Client: The target is the ribosomal protein eL22, as found in Bilateria, and the binder is an antibody Fv. What chemical problem does this site pose?

Consultant: It is two surfaces in one. Part of it is greasy and aromatic, with isoleucine, leucine, tryptophan and tyrosine side chains exposed. Right beside that lies an acidic patch of glutamate and aspartate. A binder has to cover the first with well-fitted nonpolar surface and answer the second with positive charge or hydrogen bonds, without one job spoiling the other. The structures are models, and each effect described here rests on how a structure prediction model rates the interface, not on a laboratory measurement.

Client: Here are the sequences, with each chain numbered sequentially from its first residue.
Target, eL22: MRFFSSSFLPKLSAMAPIKKQVTKGGKKKKQVLKFTLDCTHPVEDGIMDAANFEQFLQERIKVNGKAGNLGGGVVSIERSKSKITVTSEVPFSKRYLKYLTKKYLKKNNLRDWLRVVANTKESYELRYFQINQDEEEEDED
Starting Fv, heavy chain (HC) and light chain (LC): VH: QVQLQQPGAELVKPGASVKLSCKASGYTKGVPQTNWVKQRPGQGLEWIGNIAHHNGKIHYNEKFKNKATLTVDTSSSTAYMQLSSLTSDDSAVYYCANITTGNNYWGQGTLVTVSA VL: DIVMTQAAPSVPVTPGESVSISCRSSKSLLSSDGHNRLYWFLQRPGQSPQLLIYRASTRASGVPDRFSGSGSGTAFTLRISRVEAEDVGVYYCLQNLENPWTFGAGTKLELK

Structure prediction before any mutation:
């Protein structure tokens, strides 16, 4: 099923991962997608502000090409301390969250020290990388 | 290889101030955070505070908030700690260190001697 | 403040033997992501501290496998198997879960 694939097409753009809306003509029940962004280490070290990152996601996540309203509630964002969970009732890409997270890190001058690492199929963790490590799959520019 | 460079020694008089430097070399992007640590001769380690380089945010150990002032110059990747109103109790080695997951580097320390 | 206690101020050892150094915290160091925010450092005579272990049990790059960390919550152990002469020095635990960050008082490893 292409809506649950990590290969949700590498044509990911700077906007939303899915420009086309999934029409509701299907007879199957909706699937709820849930992804976690774990920011514990940089937040506890005082490098990153979890509430600020949560707000960034609320403002930047696009649904049907429109940002700022989370599709009228079809996407929700919850923060428990330094973990942010994004829940979606519509098709939503894990890689889109990686993209937005990288944009946040760049905006806040953190790209040089933090990378976005997949630790499960449904989560990312922010890790410091060793100085002189290669940055694999960190930059899409 | 990354090194945090500190001057080796500072001799200062009681009541004066001293500004200690900590410069990242061998990595042009510097370090994300500098921690400052005090060690009196023959004694253990005591955390003074830290400063995040990207936004200048500081956390002080309350014990040192009226003694130490932390700053950073991002253009030179140099962190500074000013110690004010020096007394003999301030005589110690002062380390700078990056203490974050995956990046843990220490300077060689600056020996501050407060003597008339 | 989280108090870090290293009950033994020194531990004598014969080269080739194994030793354990303990560290206790006044509060659990387990963060919400399931990792303990506990570091072990070695300070050799005349040198700056060197990282051995982070997250309670993960060896830093370049640290020999004779060093291992264990424990969770409030009780932690650094084990050194087959101690070598270069292992002498003072071992510190550090918590960075909460400000202020706090070290244990140190445990000196001495050859007997």

Client: How does the starting design sit on those two surfaces?

Consultant: HC covers most of the greasy part. In CDR-H1, Pro32 packs against the target's Ile47 and Trp113. In CDR-H2, His54 lies over Ile47, Asn109, Leu110 and Trp113, and its side chain hydrogen-bonds to the backbone of Ile47. In CDR-H3, Thr100 rests against Asp45 and Tyr128. LC faces the acidic part, where Arg37 in CDR-L1 forms a salt bridge with the target's Glu44. This design is the first parent.

Client: Trial 1 is HC P32Y + LC R37H, one mutation on each surface. What happens?

Consultant: The pair is a poorer predicted binder, so the parent stays. Pro32 loses its modelled place against Ile47 and Trp113, and Arg37 its salt bridge with Glu44; neither replacement is positioned with confidence. A likely factor is the weaker positive charge of histidine opposite Glu44, but the two mutations come together and the blame can't be divided.

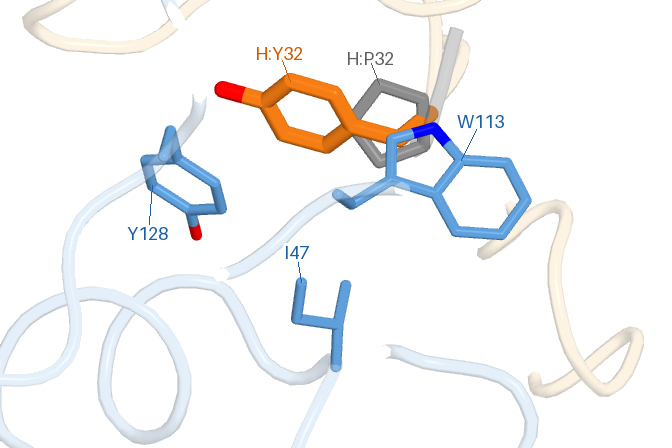
HC P32Y, with the old side chain in gray, the new one in orange and the target's Ile47, Trp113 and Tyr128 in blue. Each close-up shows one of several predicted models, with close polar atoms joined by dashes; the text follows the consensus of the predictions, so the two can differ.

Client: Trial 2 is HC H54L + T100S, in CDR-H2 and CDR-H3. Does leucine suit the greasy patch?

Consultant: Predicted affinity is lower, and the parent is kept. His54 both packs over the patch and hydrogen-bonds to the backbone of Ile47. Leucine is nonpolar, so it can't replace that hydrogen bond, which may be part of the cost. The model is unsure where Leu54 and Ser100 go, and T100S could contribute too.

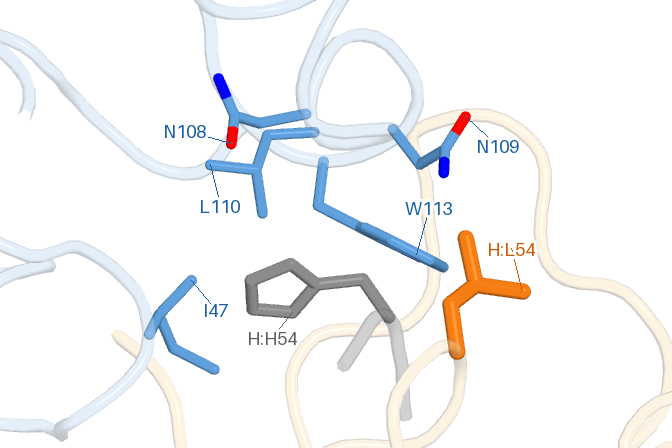
HC H54L, with the variant laid onto the earlier design's pose, near the target's Ile47, Asn108, Asn109, Leu110 and Trp113.

Client: Trial 3 is LC S31N + S32D, neighbors in CDR-L1. Aspartate could face the target's Lys81. Does it?

Consultant: The pair is predicted to be harmless, no better and no worse, so the parent is unchanged. Residue 31 has no lasting contact with the target before or after. Residue 32 only grazes Lys81, as serine and as aspartate alike. Opposite charges attract, but here the model shows no firm contact between them.

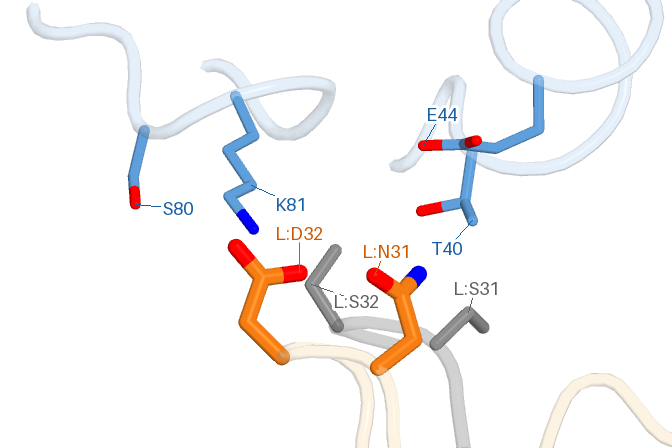
LC S31N and S32D, with the target's Thr40, Glu44, Ser80 and Lys81.

Client: Trial 4 is HC N103S, a single mutation in CDR-H3. What does the shorter side chain do?

Consultant: Computed binding hardly moves, and the parent stays. Asn103 has only fleeting contact with the target's Tyr128, Phe129 and Gln130, and Ser103 has none that lasts. The side chain probably contributes little here.

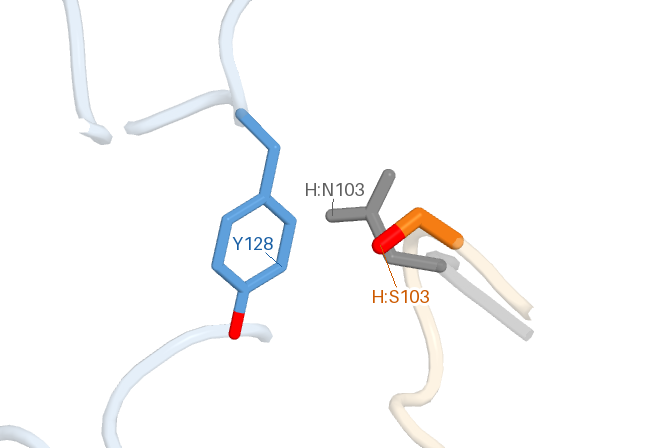
HC N103S, with the old binder laid onto the new pose, near the target's Tyr128.

Client: Trial 5 is HC G30S + A52F, in CDR-H1 and CDR-H2. Gly30 uses its backbone to hydrogen-bond to Trp113, while Ala52 just grazes Ile47. What changes?

Consultant: The modelled interface improves, and both mutations are carried into a new parent. Phe52 now packs against the target's Gly46 and Ile47, plausibly because a large aromatic ring covers more nonpolar surface than alanine's methyl. HC Tyr27 and Lys29 also gain packing on Phe129. There are losses: residue 30 gives up its backbone hydrogen bond to Trp113, and HC Gln33 its hydrogen bond to the backbone of Asp45. Neither mutation is tried alone, so the gain belongs to the pair.

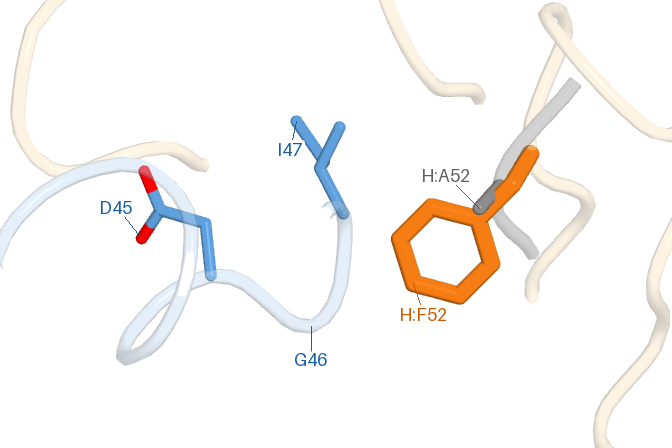
HC A52F, with the target's Asp45, Gly46 and Ile47.

Client: Trial 6 is LC D33N in CDR-L1. Asp33 hydrogen-bonds to Ser82, through both its side chain and its backbone. Does removing a negative charge near Glu44 matter?

Consultant: Not noticeably: the mutation is predicted to be harmless, and the parent stands. Asn33 keeps a hydrogen bond to Ser82 and adds packing on Thr40, while HC Thr101 loses its packing on Glu44 and Asp45. The gains and losses may simply offset each other.

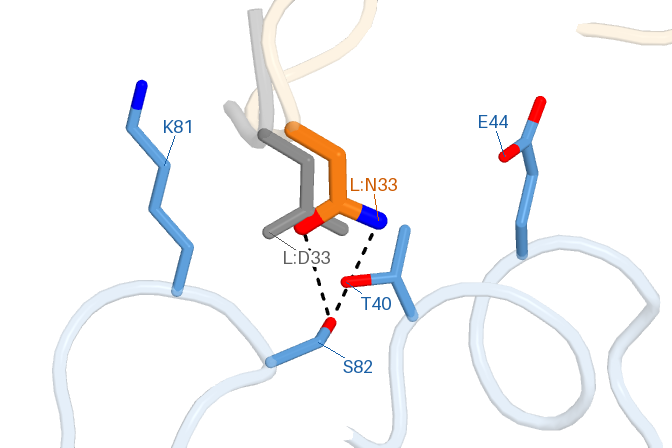
LC D33N, with the target's Thr40, Glu44, Lys81 and Ser82.

Client: Trial 7 is LC R37H + R55Y. In this parent, Arg37 packs against Glu44 and hydrogen-bonds to its backbone, and Arg55, in CDR-L2, forms a salt bridge with it. How does the pair fare?

Consultant: It is a far poorer predicted binder, and the parent is retained. His37 makes no lasting contact, and Tyr55 only skims Glu44. HC Thr101 also loses its contacts with Asp45. The probable reason is charge: two arginines beside an acidic residue are gone, and neither tyrosine nor a mostly neutral histidine makes up for them. How much each one costs isn't separated.

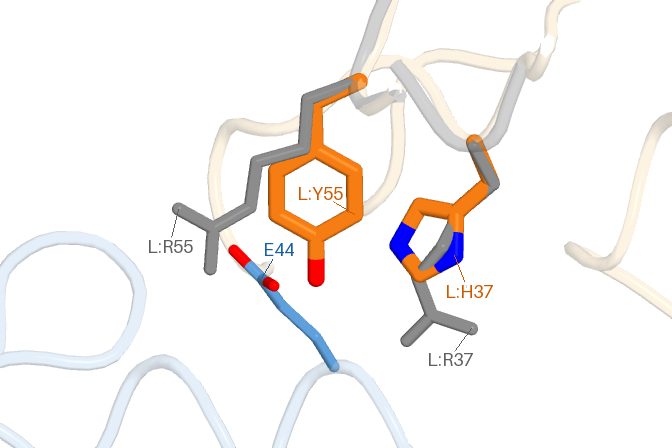
LC R37H and R55Y, with the old binder laid onto the new pose, near the target's Glu44.

Client: Trial 8 is HC H54T + T100R. It returns to the two positions of trial 2, now with a polar residue at 54 and a positive one near Asp45. What is the result?

Consultant: Computed binding goes down sharply, so the parent doesn't change. Neither new side chain is placed reliably, and the modelled contacts of His54 and Thr100 are lost. Threonine is polar but small and has no aromatic ring; leucine has bulk but no polar group. Histidine offers both, which may be why neither substitute does well, though each is tried only alongside a change at Thr100.

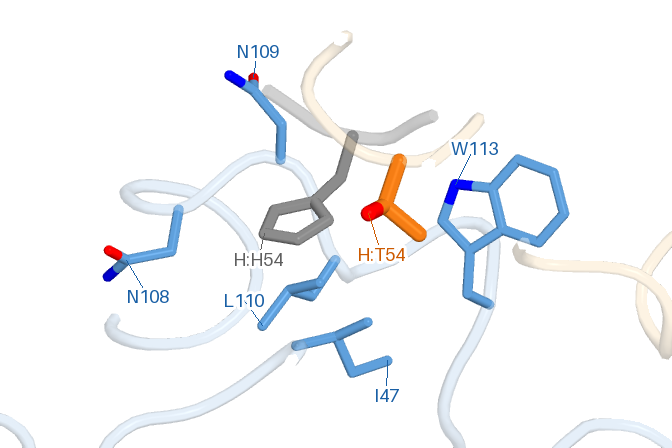
HC H54T, with the target's Ile47, Asn108, Asn109, Leu110 and Trp113.

Client: Trial 9 is HC K29H + LC D33G. Lys29, in CDR-H1, packs against the target's Asp112 and Phe129. Does this pair shift anything?

Consultant: The prediction stays level, and so does the parent. His29 keeps the packing on Asp112 and Phe129 and adds a hydrogen bond to the backbone of Asp112. Gly33 has no side chain to reach Ser82, but its backbone hydrogen-bonds to Glu44. Several contacts of HC Thr101 rearrange as well. The contacts don't show whether one mutation offsets the other.

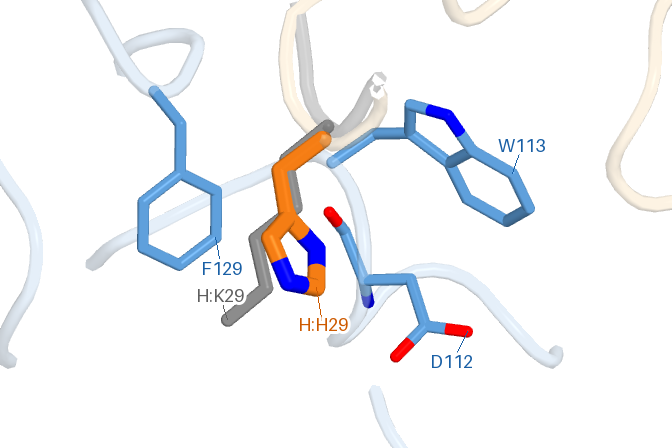
HC K29H, with the target's Asp112, Trp113 and Phe129.

Client: Trial 10 is HC K29R, by itself. Is arginine any different from lysine here?

Consultant: It is predicted to be harmless, with no real change, and the parent remains. Arg29 packs against the same Asp112 and Phe129. Both side chains are long and positively charged, so a similar result is unsurprising.

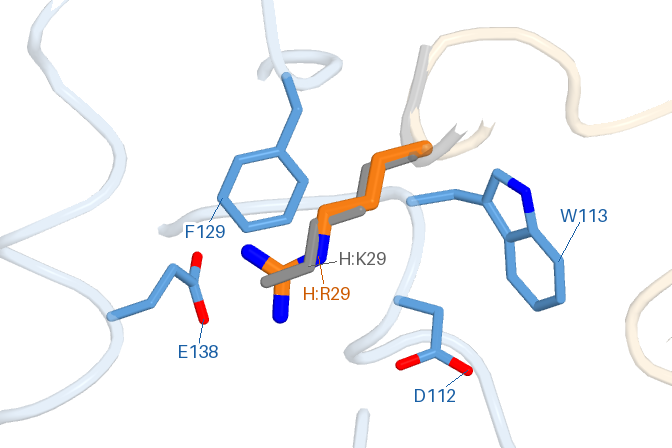
HC K29R, with the target's Asp112, Trp113, Phe129 and Glu138.

Client: Trial 11 is HC N104V + LC D33N. It repeats the mutation of trial 6 and adds one in CDR-H3, at a residue without lasting target contact. What does the combination do?

Consultant: It is a better predicted binder, and both mutations join the new parent. Asn33 now hydrogen-bonds to Glu44 as well as Ser82, and LC Arg37 gains a salt bridge with Asp45. Val104 still makes no lasting contact. D33N alone leaves the same parent level and N104V is never tried alone, so the contacts don't settle where the gain comes from.

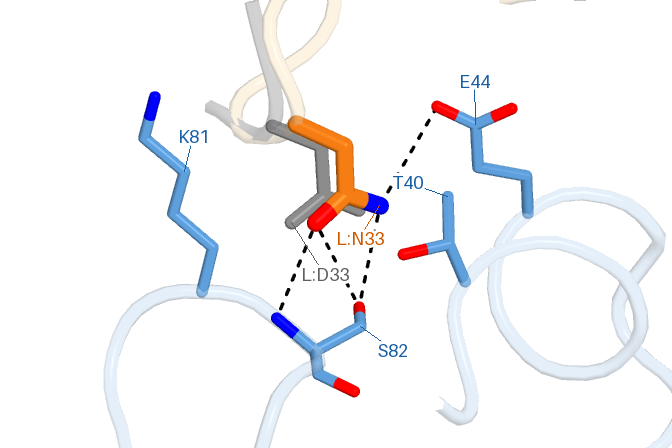
LC D33N, with the target's Thr40, Glu44, Lys81 and Ser82.

Client: Trial 12 is LC S31N alone. Ser31 now hydrogen-bonds to Glu44. Does asparagine keep that?

Consultant: Yes, and predicted affinity is higher, so S31N enters the parent. Elsewhere, HC Ser30 gains a hydrogen bond to Trp113 and packs against it, while LC Arg37 loses some contact with Glu44. Since the bond at residue 31 is there before and after, the contacts explain the gain only partly. In trial 3, on a different parent and beside S32D, the same mutation makes no difference.

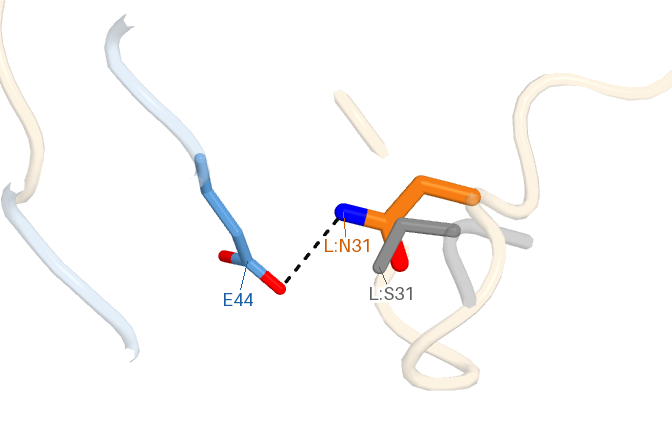
LC S31N, with the target's Glu44.

Client: Trial 13 is HC T100Y + LC R55N. Thr100 packs against Asp45 and Tyr128; Arg55 bridges to Glu44 and hydrogen-bonds to His41. What follows?

Consultant: The modelled interface deteriorates, and the parent stays. Tyr100 keeps the packing on Asp45 and Tyr128, but Asn55 has no lasting contact. Asparagine is neutral, so it can't form the salt bridge with Glu44. That is a reasonable suspect, though the trial doesn't isolate it.

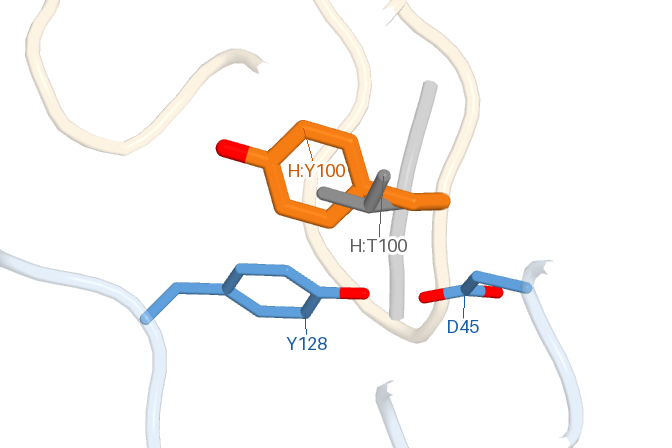
HC T100Y, with the target's Asp45 and Tyr128.

Client: Trial 14 is HC P32F, this time without a partner. Does a larger ring help over Ile47 and Trp113?

Consultant: It is predicted to be harmful, and the parent is kept. Phe32 holds on to Ile47 and Trp113 and even adds Tyr128, yet HC Ser30 loses its contacts with Trp113 and HC Thr100 its packing on Tyr128. The bulkier side chain probably disturbs its neighbors.

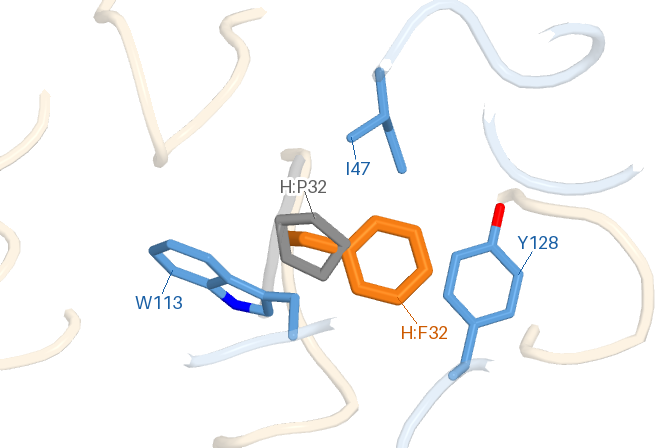
HC P32F, with the target's Ile47, Trp113 and Tyr128.

Client: Which design is the overall best, and how does it compare with the start?

Consultant: It is the parent from trial 12, carrying HC G30S + A52F + N104V and LC S31N + D33N. It is a far better predicted binder than the start, with moderate confidence in the modelled interface. Whether it really binds is unknown.
Final Fv, HC and LC: VH: QVQLQQPGAELVKPGASVKLSCKASGYTKSVPQTNWVKQRPGQGLEWIGNIFHHNGKIHYNEKFKNKATLTVDTSSSTAYMQLSSLTSDDSAVYYCANITTGNVYWGQGTLVTVSA VL: DIVMTQAAPSVPVTPGESVSISCRSSKSLLNSNGHNRLYWFLQRPGQSPQLLIYRASTRASGVPDRFSGSGSGTAFTLRISRVEAEDVGVYYCLQNLENPWTFGAGTKLELK

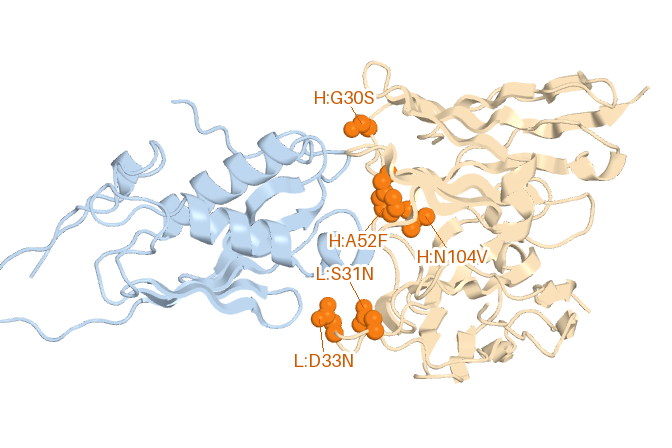
The whole final complex, with the target in pale blue, the binder in pale orange and the side chains that differ from the start as orange spheres.

Client: So what does this target want from a binder?

Consultant: On the greasy side, the predictions favor a compact Pro32 in HC, against Ile47 and Trp113. Phenylalanine there is unfavorable alone, and tyrosine is in a losing pair. They also favor His54, which joins packing to a hydrogen bond, and an aromatic Phe52 over Ile47, though Phe52 is tested only with G30S.

On the acidic side, they favor keeping LC Arg37 and Arg55 near Glu44 and Asp45. Every trial that removes either one does worse, always in company with another mutation. Asn31 and Asn33 can add hydrogen bonds to Glu44; Asn31 helps in the later parent, while Asn33 shows a gain only beside N104V.

HC Lys29 and Asn103 look tolerant of the changes tried. HC Thr100 is best left alone for now, since all its replacements sit in losing pairs. The things to avoid are extra bulk at HC 32, loss of positive charge facing Glu44, and giving up either half of what His54 does.